Q: How does a small protein grip a surface where greasy rings and prolines lie among charged and polar groups? That is the problem posed by this glycosyltransferase 2-like domain-containing protein from a Spirochaetota bacterium.

Target: MKPHGDTTVTVEGIVVRSKPRYSSNPEGIKNNWEQILKGASGLDRWILWADTDESFALTPEALEKVESFAASLKEHRCIALIFTVSNPIMPFYISKIKAVIGIPFFSSESGEEIKDFITQISTKN

Starting 64-residue minibinder: MSEERREMIDVSMEFMFKNPDEMEPNDWGTPEQQKEGREWLKIAKESKTLEEAKEKIKKLVEEQ

A: It has to cover nonpolar surface without stranding polar groups. All structures and binding outcomes here are computed predictions, not measurements.

Q: Trp40, in the binder's second helix, rests on target Pro88. I need a binder at least as good as the start. Does Trp40 to Leu clear that bar?

A: No, it is predicted to fall far short. No reliable binding position emerges, perhaps because leucine cannot replace the broad ring.

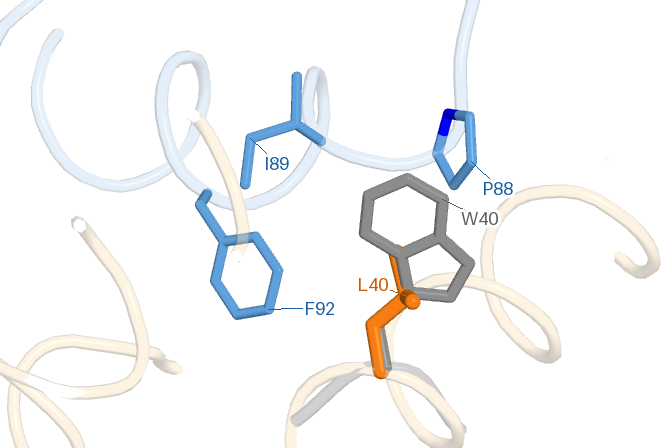
Trp40 to Leu near target Pro88 and Phe92, with the old side chain gray, the new orange and the target blue. Each close-up shows one of several predicted models, with close polar atoms joined by dashes; some don't hold up in repeat predictions, and the text doesn't count them.

Q: Binder Met8 touches target Ser55, Ala57 and Asn87, Glu22 pairs with target Lys96, and Leu41 has no steady partner. Do Met8 to Asn, Glu22 to Trp and Leu41 to Arg together gain or lose affinity?

A: Predicted affinity drops sharply, with no dependable complex. Lost packing or the lost salt bridge could be responsible.

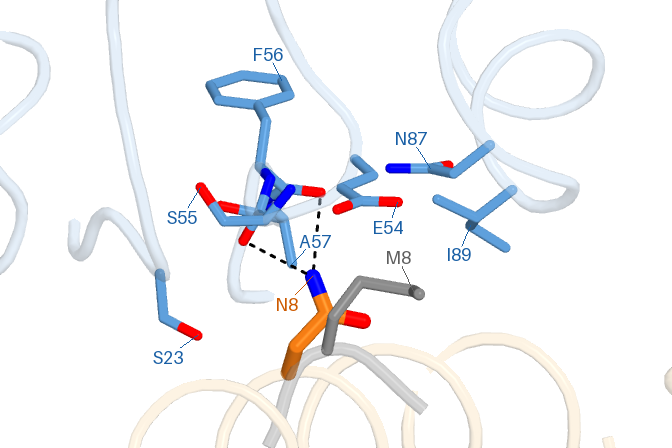
Met8 to Asn near target Ser55, Ala57 and Asn87.

Q: Back over target Pro88, does Trp40 to Gln strengthen the hold?

A: No, modelled binding is much weaker and the placement uncertain. A polar amide apparently cannot substitute for the ring either.

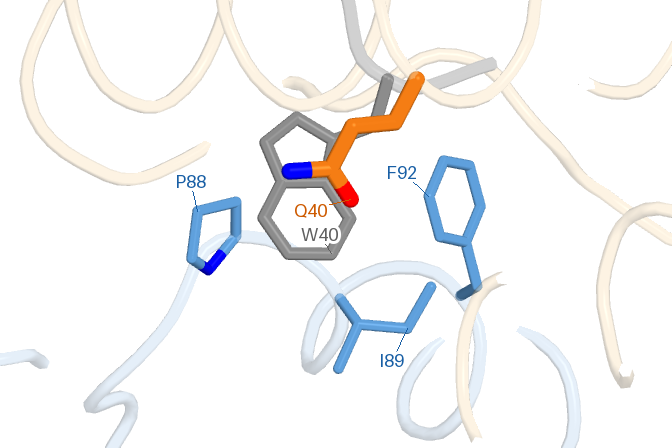
Trp40 to Gln beside target Pro88, Ile89 and Phe92.

Q: Binder Glu7 touches target Ser23, while Ser12 meets target Ile89 and hydrogen-bonds to Tyr93. Do Glu7 to Tyr, Ser12 to Asn and Trp40 to Phe at least match the start?

A: No, the prediction is far worse. With no trustworthy arrangement, the cause stays unclear.

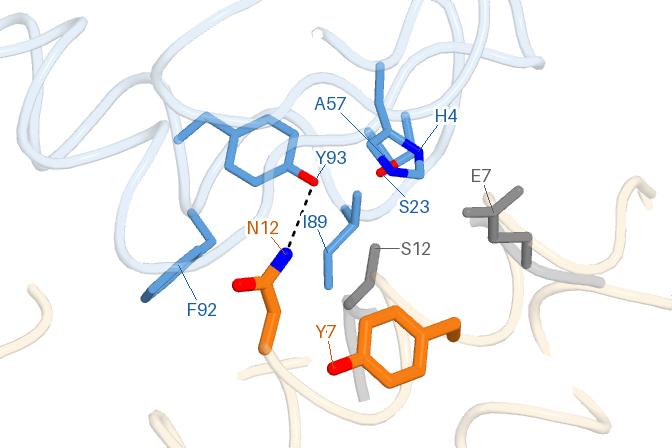
Ser12 to Asn and Glu7 to Tyr near target Ser23, Ile89 and Tyr93.

Q: Tell me whether Met8 to Phe, where the first helix meets target Ala57, gains or loses affinity.

A: It loses predicted affinity and finds no convincing fit. This spot may suit a flexible chain better than a rigid ring.

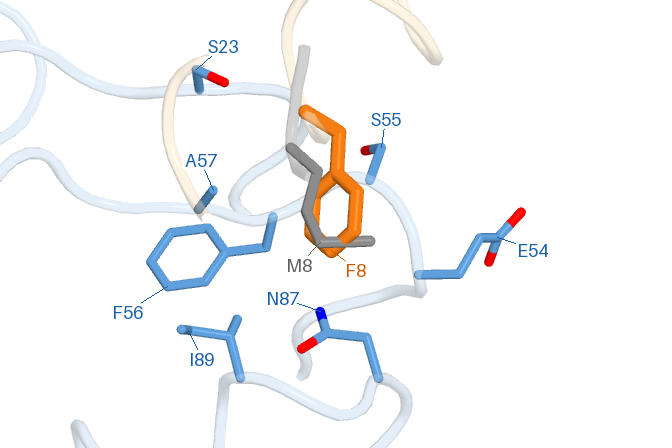
Met8 to Phe among target Ser55, Ala57 and Asn87.

Q: In the binder's loop, Trp28 lies against target Pro91 and Phe92. Does Trp28 to Ser strengthen binding?

A: Yes, predicted binding improves greatly, making this the parent sequence for further mutations. Ser28 hydrogen-bonds to target Ser107. Binder Pro25 now touches target Pro91, and the backbones of binder Glu24 and Asn26 hydrogen-bond to target Ser95 and Pro91, respectively. Removing the bulky ring probably lets the loop settle closer.

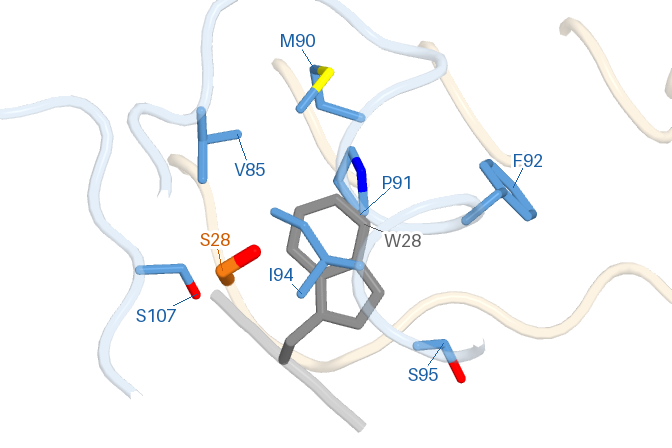
Trp28 to Ser near target Pro91, Phe92 and Ser107.

Q: Gly37, in the second helix, grazes target Pro88 and Phe92. Does Gly37 to Gln measure up to this parent sequence?

A: No, it is predicted to be far worse. Glutamine adds little contact, while contacts with target Asn87, Leu58 and Ser95 are lost, suggesting there is little room here.

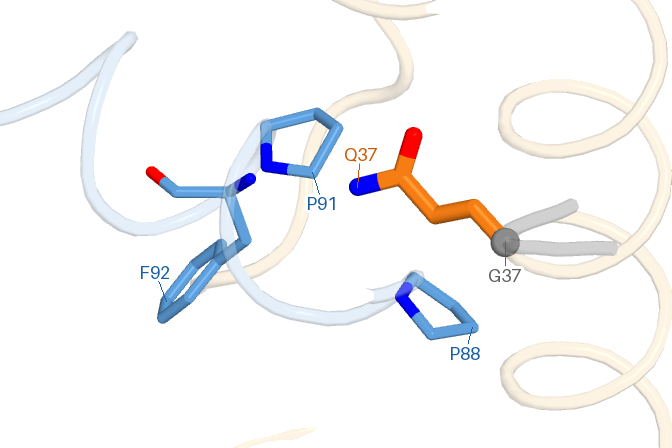
Gly37 to Gln beside target Pro88, Pro91 and Phe92.

Q: Binder Ser28 bonds to target Ser107. Does Ser28 to Pro gain or lose affinity?

A: Computed affinity falls steeply. Proline reaches target Ile94 and Ser95, but the recently gained contacts of binder residues 24 to 26 vanish. Its constrained backbone probably distorts the loop.

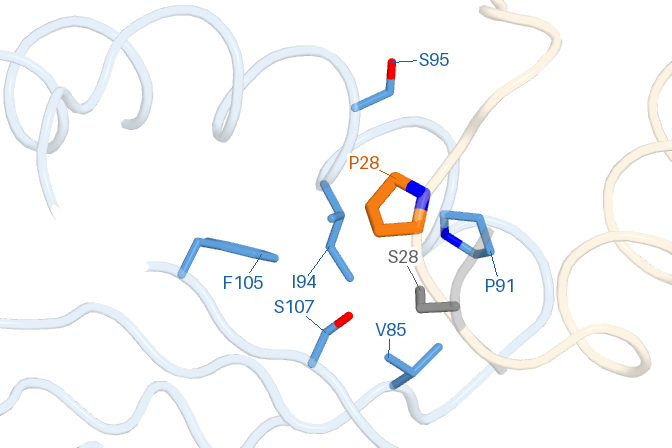
Ser28 to Pro near target Ile94, Ser95 and Ser107.

Q: Phe15, in the first helix, covers target Thr59, Pro60, Leu63 and Tyr93. Does Phe15 to Val tighten the grip?

A: Yes, modelled binding strengthens, and this becomes the parent sequence. Valine keeps target Pro60 and Tyr93, while binder Glu14, Met23 and Asn26 gain target Pro60, Lys96 and Ser107, respectively. A smaller side chain may let the binder sit closer.

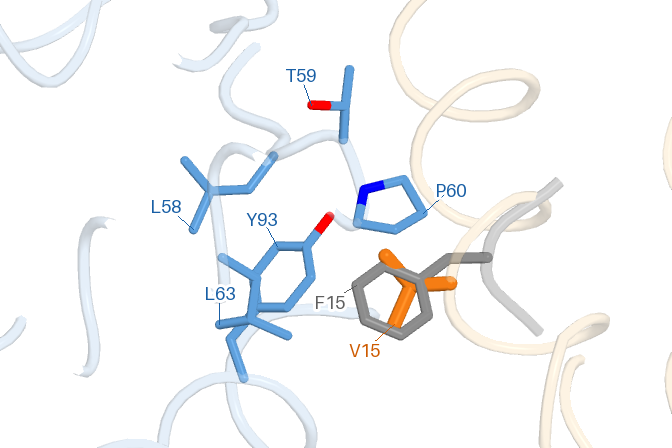
Phe15 to Val near target Pro60, Leu63 and Tyr93.

Q: Binder Glu7 and Met8 retain their partners, and Leu41 now touches target Phe92. Do Glu7 to Lys, Met8 to Ala and Leu41 to Ala clear the bar?

A: No, they are predicted to miss it widely, without a credible complex. Trimming two nonpolar side chains may cost packing, though the charge reversal could also matter.

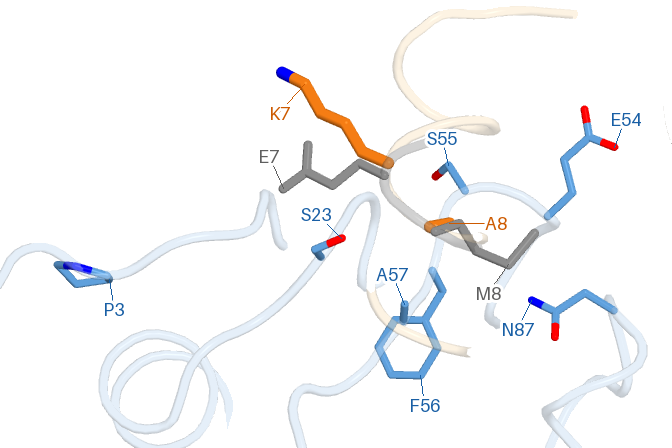
Met8 to Ala and Glu7 to Lys near target Ser23, Ala57 and Asn87.

Q: Val11, in the first helix, contacts target Ser23, Ala57, Leu58 and Thr59. Does Val11 to Thr gain or lose affinity?

A: Neither; predicted affinity is about level, so valine stays. Similarly shaped threonine keeps those contacts and hydrogen-bonds to target Ser23, perhaps just repaying the cost of taking its hydroxyl out of water.

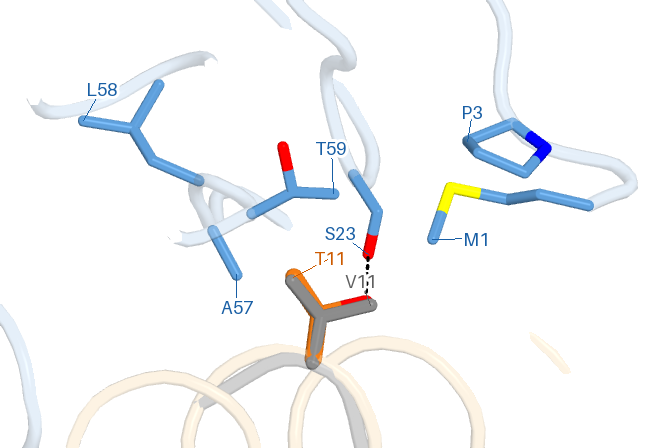
Val11 to Thr beside target Ser23, Ala57 and Thr59.

Q: Binder Glu4 touches target Tyr22, Glu24 bonds to target Ser95, and Asn26 bonds to target Pro91 and Ser107. Do Glu4 to Gln, Glu24 to Asp and Asn26 to His strengthen binding?

A: No, expected binding weakens greatly. The first two keep their contacts, but His26 loses both hydrogen bonds, making it the likeliest, though unproven, cause.

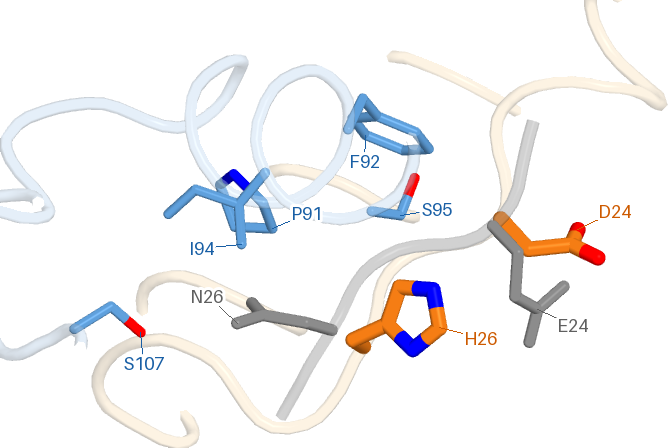
Asn26 to His and Glu24 to Asp near target Pro91, Ser95 and Ser107.

Q: Binder Glu7 leans on target Ser23. Is Glu7 to Asp at least as good?

A: Yes, it roughly matches the parent sequence in prediction, but is not carried forward. The shorter chain only brushes that serine, suggesting the contact matters little.

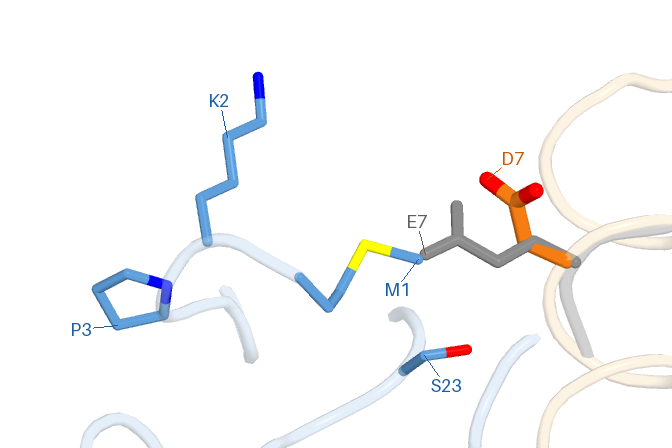
Glu7 to Asp near target Pro3 and Ser23.

Q: Binder Glu24 bonds to target Ser95, Glu36 touches target Pro88, and Gly37 skims it. Do Glu24 to Ser, Glu36 to Lys and Gly37 to Phe gain or lose affinity?

A: They lose much predicted affinity. Phe37 reaches target Phe92, but the binder shifts and sheds first-helix contacts. Crowding at position 37 is again plausible, though not isolated here.

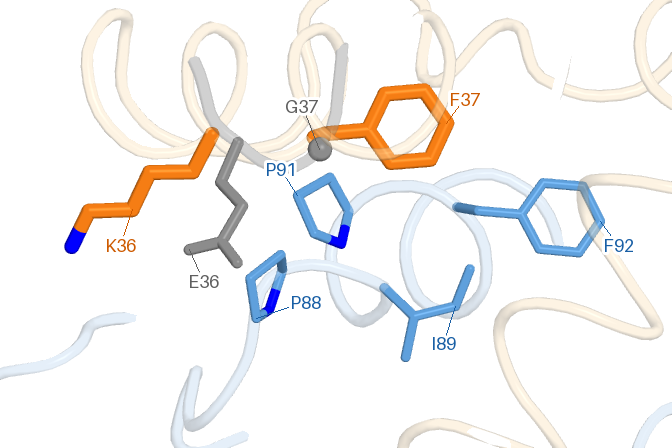
Gly37 to Phe and Glu36 to Lys beside target Pro88 and Phe92.

Q: Binder Met16 touches target Ile89 and Phe92, Asn26 bonds to target Pro91 and Ser107, and third-helix Leu60 has no lasting target contact. Do Met16 to Leu, Asn26 to Asp and Leu60 to Phe strengthen the hold?

A: Yes, computed binding improves, and all three enter the parent sequence. Leu16 keeps both partners, and Phe60 gains none. Asp26 retains its backbone bond and forms a salt bridge with target Lys98, while binder Lys18 pairs with target Glu64. These charge pairs may outweigh the lost bonds to target Ser107, but no single mutation can be credited.

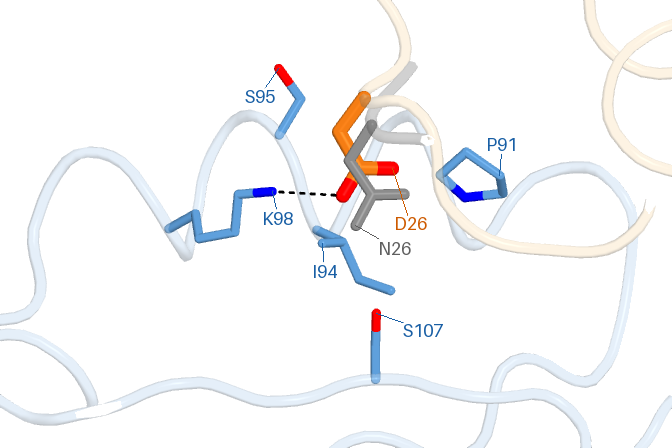
Asn26 to Asp near target Pro91, Lys98 and Ser107.

Q: In the binder's loop, Glu22 grazes target Lys96, Pro25 meets target Pro91 and Phe92, and Thr30 touches target Glu109. Do Glu22 to Tyr, Pro25 to Val and Thr30 to Glu meet the new bar?

A: No, the prediction falls far below it. Tyr22 has no steady partner, Val25 loses target Phe92, and Glu30 adds target Val85. Binder Asp26 also loses its backbone bond. A loosened loop or repulsion from target Glu109 could explain this.

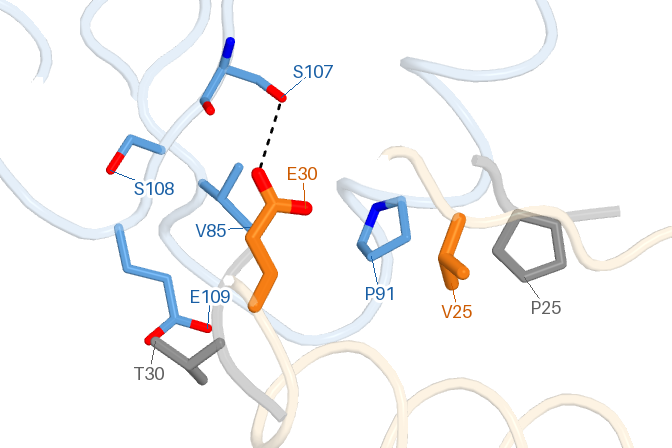
Pro25 to Val and Thr30 to Glu near target Pro91 and Glu109, with the old binder overlaid on the new pose.

Q: Binder Glu22, Asp27 and Ser28 only brush the target, near its Lys96, Lys98 and Ser107. Do Glu22 to Leu, Asp27 to Gln and Ser28 to Asn gain or lose affinity?

A: Modelled affinity drops heavily. Contacts remain faint or absent and do not explain it, though removing two negative charges near lysines may weaken longer-range attraction.

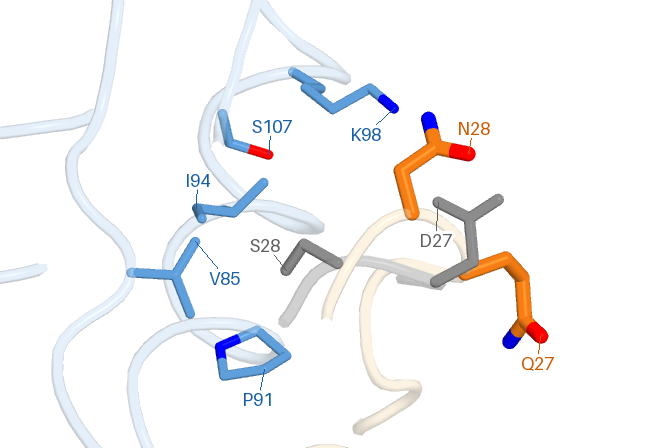
Ser28 to Asn and Asp27 to Gln near target Lys98 and Ser107.

Q: Binder Ser12 sits against target Ile89. Does Ser12 to Pro strengthen binding?

A: No, predicted binding is much weaker. Proline touches target Ala57 and Ile89, but binder Glu7 and Met8 each lose a contact. Lacking a backbone amide hydrogen, it probably disturbs the first helix.

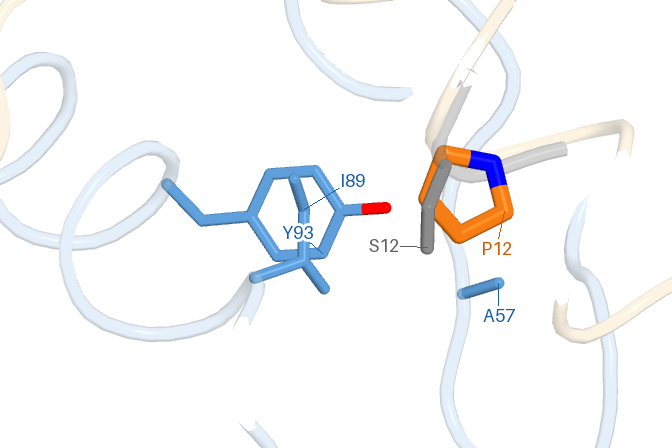
Ser12 to Pro beside target Ala57, Ile89 and Tyr93.

Q: Which design is best overall?

A: The one combining Trp28 to Ser, Phe15 to Val, Met16 to Leu, Asn26 to Asp and Leu60 to Phe. It is predicted to bind far better than the start, with a confidently modelled interface.

Final sequence: MSEERREMIDVSMEVLFKNPDEMEPDDSGTPEQQKEGREWLKIAKESKTLEEAKEKIKKFVEEQ

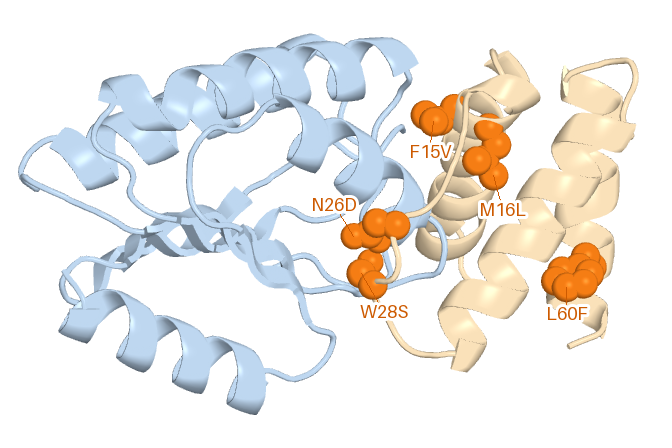
The final complex, with the target pale blue, the binder pale orange and the changed side chains as orange spheres.

Q: What does this target want from a binder?

A: The predictions favor a first helix with flexible Met8 and a valine-sized residue 11 over the target's loop around Ala57, compact Val15 against target Pro60 and Tyr93, and a nonpolar residue 16 on target Ile89 and Phe92. In the second helix, they favor broad Trp40 on target Pro88, with glycine left at 37.

In the binder's loop, they favor small Ser28, with Pro25 retained and backbone hydrogen bonds to target Pro91 and Ser95. The best design also pairs its Asp26 and Lys18 with target Lys98 and Glu64. The predictions discourage proline at binder positions 12 and 28, aromatic bulk at 8, 15 and 28, a smaller residue at 40 and, less certainly, removing the loop's acidic side chains.